# Editing a nanobody against a phosphoesterase

The target is a phosphoesterase from an Oscillospiraceae bacterium: MCDQQEKGDSMKILVVSDTHRHIEKMHLAAELEKPDMILHLGDHDSDAIELARRMPNIDICYVKGNCDAFSDSALSYCCTFDGVTIFAAHGHKYQVKSGLLSFGYAAMEQGAQVALFGHTHVPFCQKRGEMWLMNPGTCGSYRASYGIVEIQNGSVSCRVVEGNL

Starting nanobody, numbered sequentially rather than by an antibody scheme: QVQLQESGGGLVQAGGSLRLSCAASGSVTSIDSMGWYRQAPGKQREFVAISNRYGTIYAGSVKGRFTISRDNAKNTVYLQMNSLEPEDTAVYYCNVRVGATHYWGQGTQVTVSA

All structures here are predictions, and each change in binding is a computational model's judgement of them, not a measurement.

## 1. S33W and G99N

Problem: The parent sequence, meaning the best design so far, is initially the starting nanobody. How does it fare with S33W in CDR1 and G99N in CDR3?

Solution: Predicted affinity falls sharply, so the parent sequence stays. Binder S33 hydrogen-bonds to target D59, and G99 grazes target A52, but the candidate cannot be placed reliably. Tryptophan may be too bulky here, though either edit could be responsible.

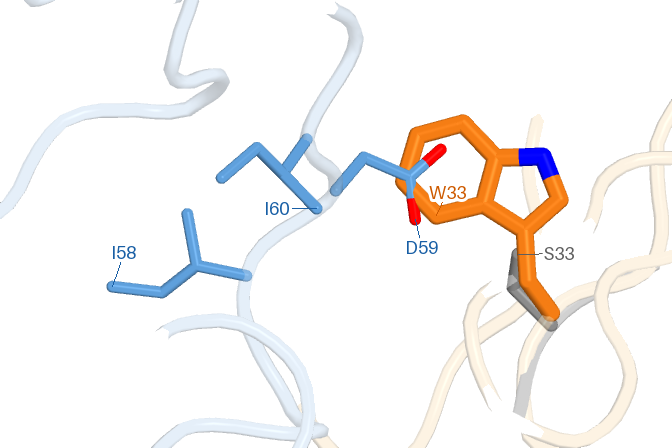
S33W laid onto the parent's pose near target I58, D59 and I60, with the old side chain gray, the new one orange and target residues blue. The close-ups each come from a single predicted structure, whose polar contacts are dashed; the description keeps to bonds found in a majority of the models.

## 2. A59H

Problem: What happens when A59H puts a ring at the end of CDR2?

Solution: The edit is predicted to be very harmful and is dropped. Binder A59 only brushes target D82, and histidine yields no dependable binding arrangement. A lightly contacting residue may still have little room to grow.

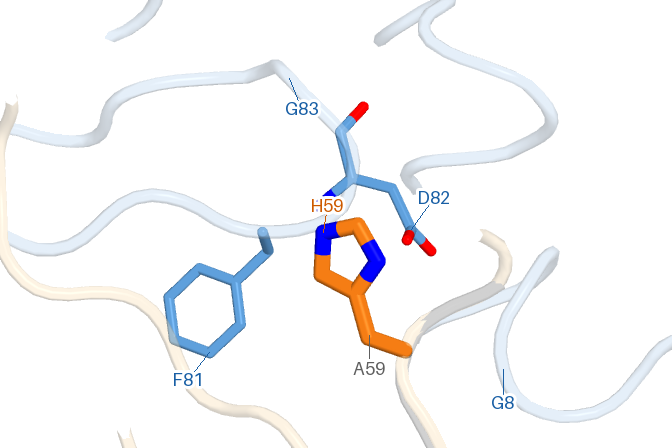
A59H laid onto the parent's pose near target F81, D82 and G83.

## 3. I50N

Problem: How does the polar edit I50N in CDR2 affect binding?

Solution: It is predicted to improve binding and joins the parent sequence. Binder I50 rests against target D59, whereas N50 hydrogen-bonds to it. An amide probably suits this charged carboxylate better than a hydrocarbon does.

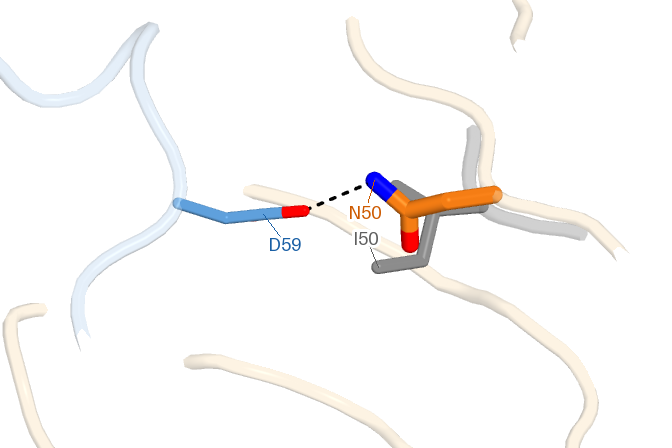
I50N beside target D59.

## 4. T56S and Y58R

Problem: What follows from pairing T56S with Y58R in CDR2?

Solution: The candidate outperforms the parent sequence in silico, and both edits are carried forward. Binder T56 makes backbone hydrogen bonds with target Q5 and K7, and Y58 lies against target E6. Neither replacement keeps a persistent contact, so the contacts do not explain the gain, and neither edit can be credited alone.

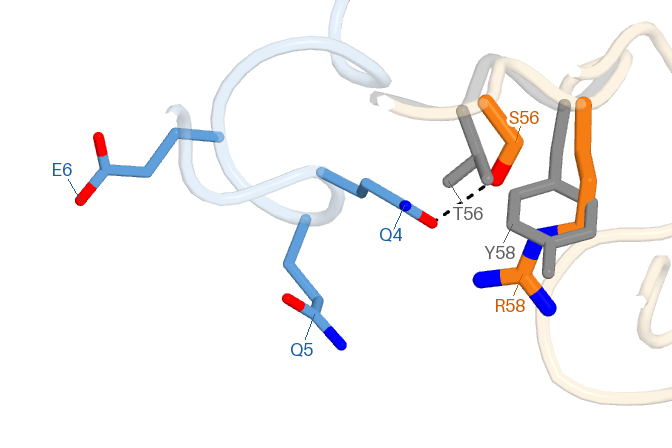
T56S and Y58R with target Q4, Q5 and E6.

## 5. N50H and N52T

Problem: How does CDR2 respond to exchanging two asparagines through N50H and N52T?

Solution: The pair is predicted to impair binding severely and is discarded. Binder N50 has no stable contact in the current parent sequence, and H50 makes none either. N52 hydrogen-bonds to the backbone of target N57, while T52 merely skims target F81 as the nanobody shifts position. The lost bond may matter, but the edits are not separated.

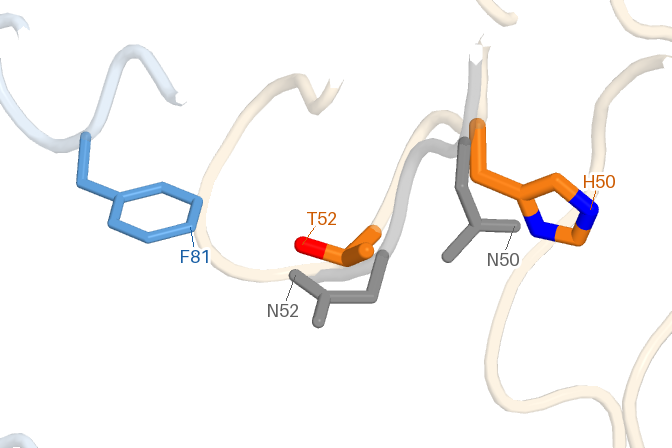
N52T and N50H near target F81, with the old binder laid onto the new pose.

## 6. G99Q and A100L

Problem: What do the larger side chains of G99Q and A100L do in CDR3?

Solution: Predicted affinity is essentially unchanged, so the parent sequence stays. Binder L100 keeps alanine's contacts with target I49 and Y62 and adds A48 and I60. Q99, like glycine, touches the target only lightly.

Elsewhere, binder S33 gains a hydrogen bond to target D59, N52 settles against target N57, and R97 against target I60, while H102 loses contact with target C61. This patch seems to accept bulk without rewarding it.

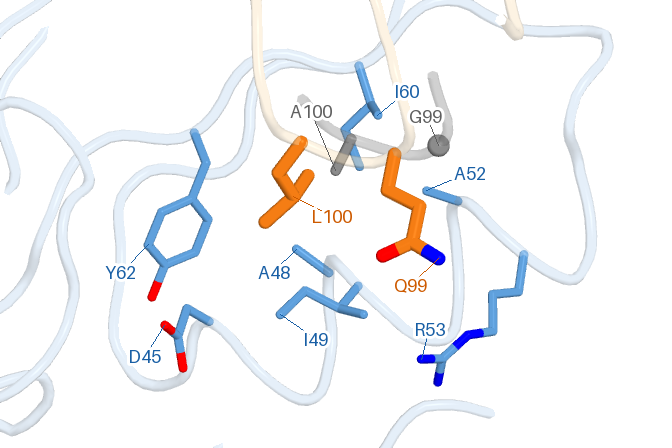
A100L and G99Q among target A48, I49, A52, R53, I60 and Y62.

## 7. Y54L and R97G

Problem: What is the effect of Y54L in CDR2 together with R97G in CDR3?

Solution: The candidate underperforms badly in silico and is set aside. Binder Y54 lies against target N57 and hydrogen-bonds to it. R97 forms a salt bridge with target D59 and a hydrogen bond to the backbone of target P56. Neither new side chain can supply such bonds, which may explain why no credible complex emerges.

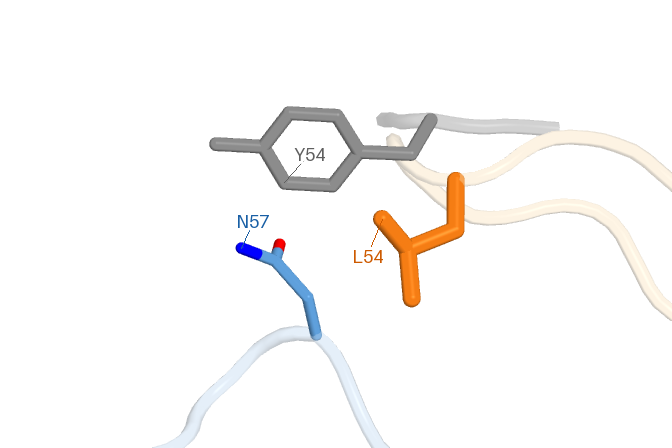
Y54L laid onto the parent's pose beside target N57.

## 8. A59H

Problem: What does A59H do in a parent sequence that now carries I50N, T56S and Y58R?

Solution: Predicted affinity again drops steeply, and alanine stays. Its faint contact with target D82 gives way to an uncertain placement of the whole nanobody. The same result in two backgrounds suggests that histidine fits this position poorly.

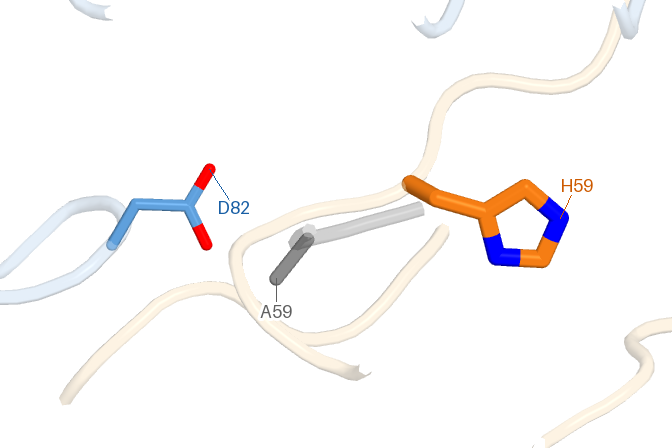
A59H laid onto the parent's pose beside target D82.

## 9. Y54K and G55F

Problem: How do the neighbouring CDR2 edits Y54K and G55F fare?

Solution: Together they are predicted to be highly harmful, and neither is kept. Binder Y54 engages target N57, and G55 just reaches target Q4, but the candidate has no trustworthy pose. Glycine allows backbone turns that phenylalanine resists, so the loop may be strained, although lysine's share is unknown.

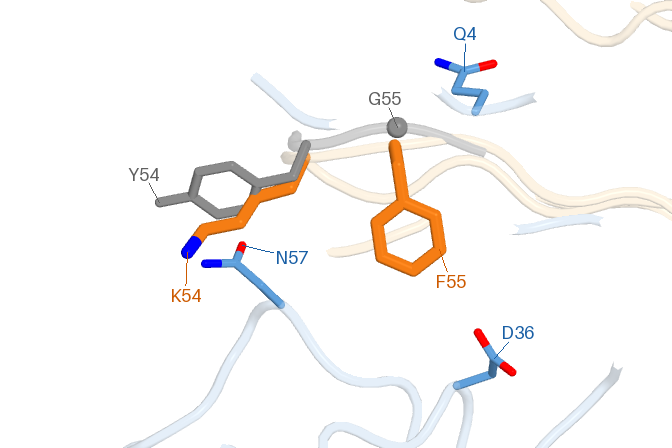
G55F and Y54K laid onto the parent's pose near target Q4, D36 and N57.

## 10. S56G

Problem: What happens when S56G removes a small CDR2 side chain?

Solution: Predicted affinity falls a long way, so serine remains. Binder S56 has no lasting target contact, yet with glycine the complex cannot be modelled with confidence. The contacts offer no explanation.

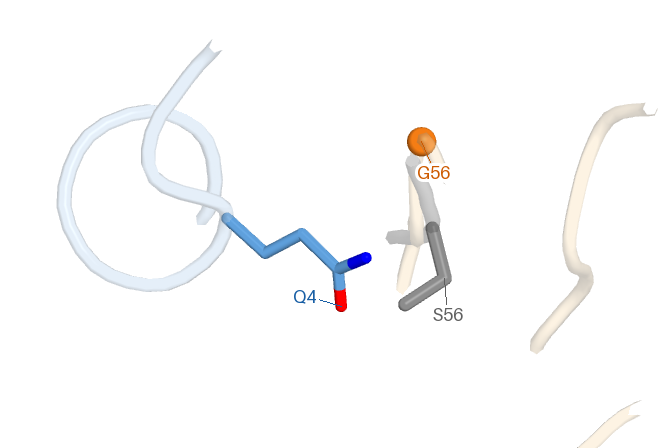
S56G laid onto the parent's pose near target Q4.

## 11. D32Y

Problem: How does trading a charge for an aromatic ring, through D32Y in CDR1, affect binding?

Solution: The edit is predicted to impair binding greatly and is dropped. Binder Y32 sits against target P56, which D32 hardly reaches. However, binder R97 loses its salt bridge and packing with target D59 and gains hydrogen bonds to the backbones of target A52 and I58. Binder A100 exchanges packing on target Y62 for a backbone hydrogen bond. The new contacts apparently cannot make up for the salt bridge.

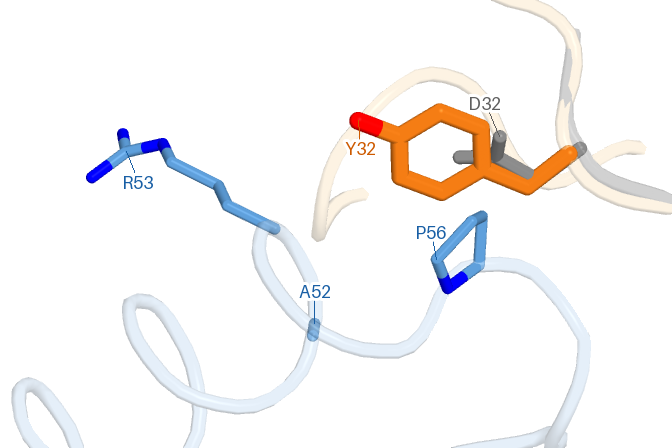
D32Y near target A52, R53 and P56.

## 12. D32L and N52E

Problem: What comes of combining D32L in CDR1 with N52E in CDR2?

Solution: This candidate strongly underperforms in silico and is not kept. Binder D32 grazes target P56, and N52 bonds to the backbone of target N57, but the edited nanobody finds no convincing placement. Glutamate could be repelled by nearby target D59, though D32L may also contribute.

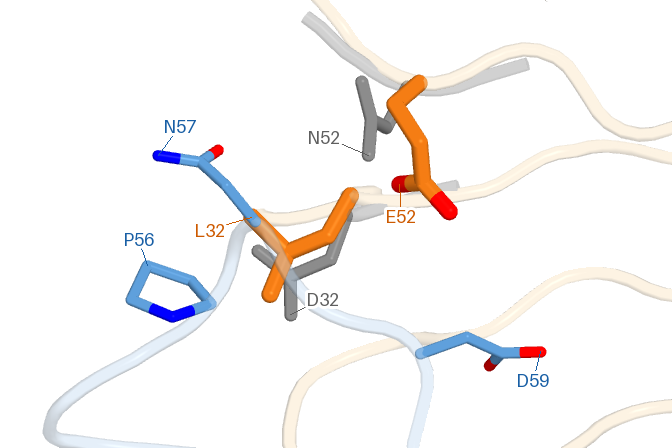
N52E and D32L laid onto the parent's pose near target P56, N57 and D59.

## 13. R97Y

Problem: What does R97Y do on its own in CDR3?

Solution: It is predicted to be severely harmful, so arginine stays. Tyrosine cannot form the salt bridge with target D59, and no reliable pose remains to show whether the bond to target P56 survives. Along with candidates 7 and 11, this suggests that the charge pair anchors the interface.

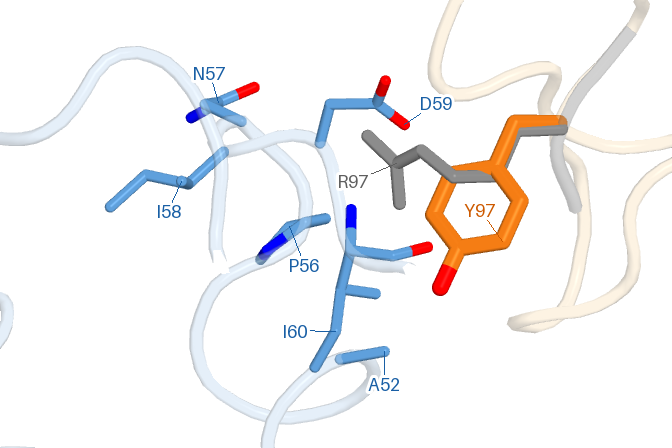
R97Y laid onto the parent's pose near target P56, N57, I58, D59 and I60.

## 14. S33N

Problem: How does S33N, which swaps one polar CDR1 residue for another, fare?

Solution: Predicted affinity plunges, and the edit is discarded. Binder S33 has no consistent contact in this parent sequence, yet asparagine leaves the binding arrangement unresolved. As with tryptophan, space beside target D59 may be limiting.

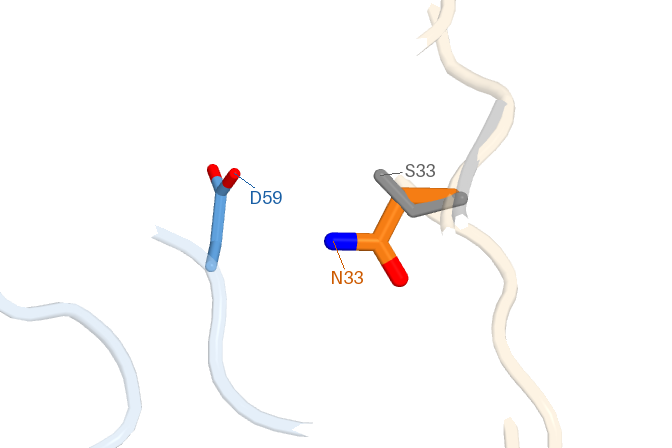
S33N laid onto the parent's pose beside target D59.

## 15. S56R

Problem: What happens when S56R brings a long, charged side chain into CDR2?

Solution: The candidate underperforms by a wide margin in silico, so serine is retained. Binder S56 has no persistent contact to lose, and the arginine version cannot be positioned reliably. Since glycine also fares poorly, this position may influence the loop's shape.

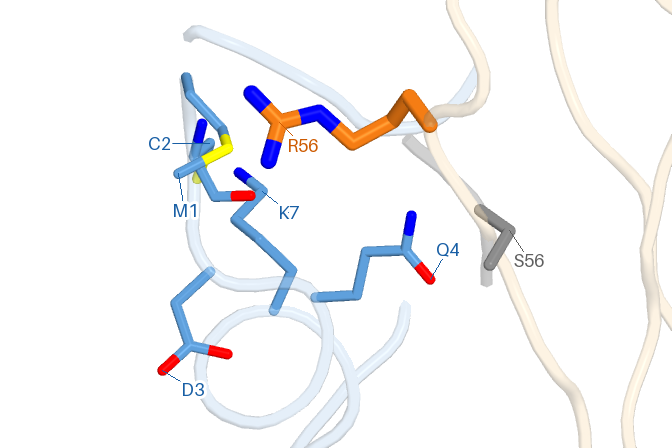
S56R laid onto the parent's pose near target M1, C2, D3, Q4 and K7.

## 16. R53S

Problem: What is the effect of shortening a CDR2 side chain with R53S?

Solution: It is predicted to impair binding heavily and is not adopted. Binder R53 only brushes target N57, yet serine gives no dependable complex. So slight a contact does not account for so large a change.

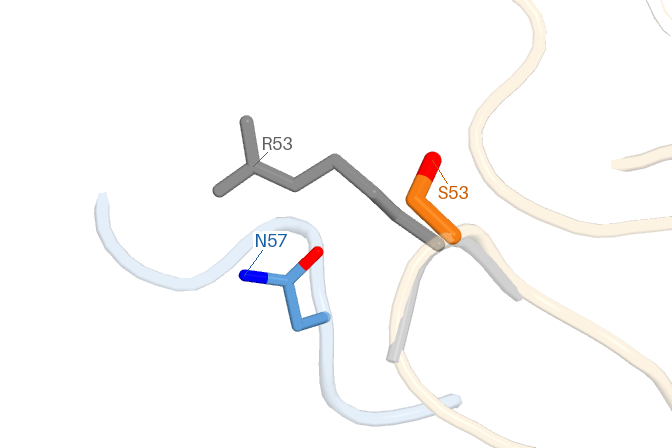
R53S laid onto the parent's pose beside target N57.

## 17. Y54R

Problem: How does Y54R in CDR2 affect binding?

Solution: The edit is predicted to be helpful and enters the parent sequence. Binder R54 gives up tyrosine's hydrogen bond to target N57 but still lies against that residue, adds contact with target I58, and hydrogen-bonds to the backbone of target P35. Binder S33, N50 and N52 all gain hydrogen bonds to target D59.

Arginine's reach and hydrogen-bond donors may seat the loop better. Leucine and lysine appear here only alongside other edits, so their own effects remain unknown.

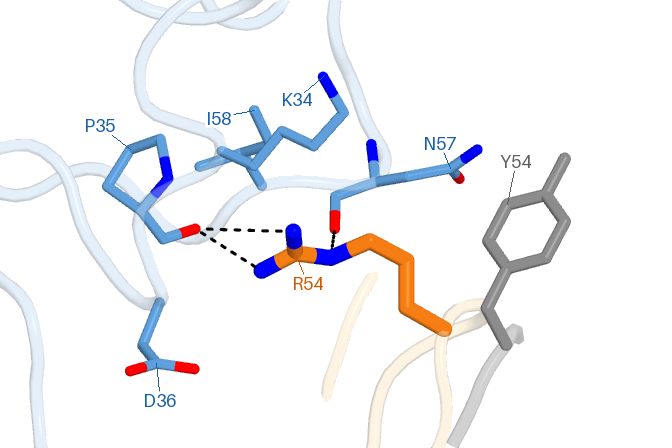
Y54R among target K34, P35, D36, N57 and I58.

## What the target wants

The best design carries I50N, Y54R, T56S and Y58R, and far outperforms the starting nanobody in silico, with a confidently predicted interface.

Final sequence: QVQLQESGGGLVQAGGSLRLSCAASGSVTSIDSMGWYRQAPGKQREFVANSNRRGSIRAGSVKGRFTISRDNAKNTVYLQMNSLEPEDTAVYYCNVRVGATHYWGQGTQVTVSA

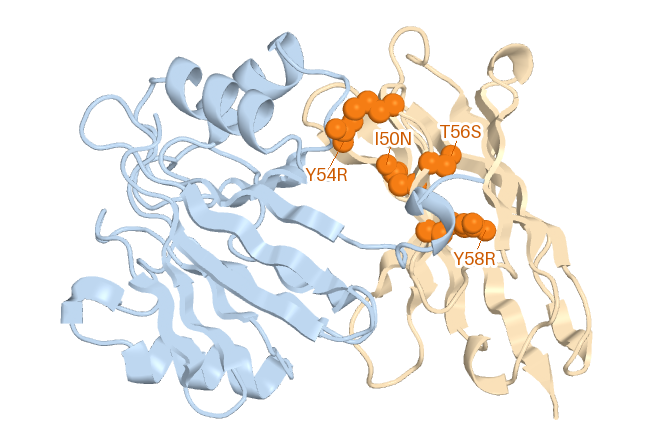
The whole final complex, with the target pale blue, the binder pale orange and side chains that differ from the start as orange spheres.

The predictions favor surrounding target D59 with polar partners: arginine at binder position 97 for the salt bridge, serine at 33, and asparagines at 50 and 52. They also favor arginine at binder position 54, reaching the backbone of target P35, with binder R53 beside target N57.

The framework supplies another contact surface, which no candidate edits. Binder R45 and F47 make backbone hydrogen bonds with target T80, F47 rests on target M11 and F81, Y37 on target C79, and Q44 bonds to target Q110. In CDR3, binder H102 bonds to the backbone of target I60, and alanine at 100 appears sufficient against target I49 and Y62.

The predictions argue against disturbing the binder's R97 salt bridge, enlarging S33 or A59, or replacing D32, R53 or S56 merely because they make little contact. They favor polar chemistry matched to the target over added bulk.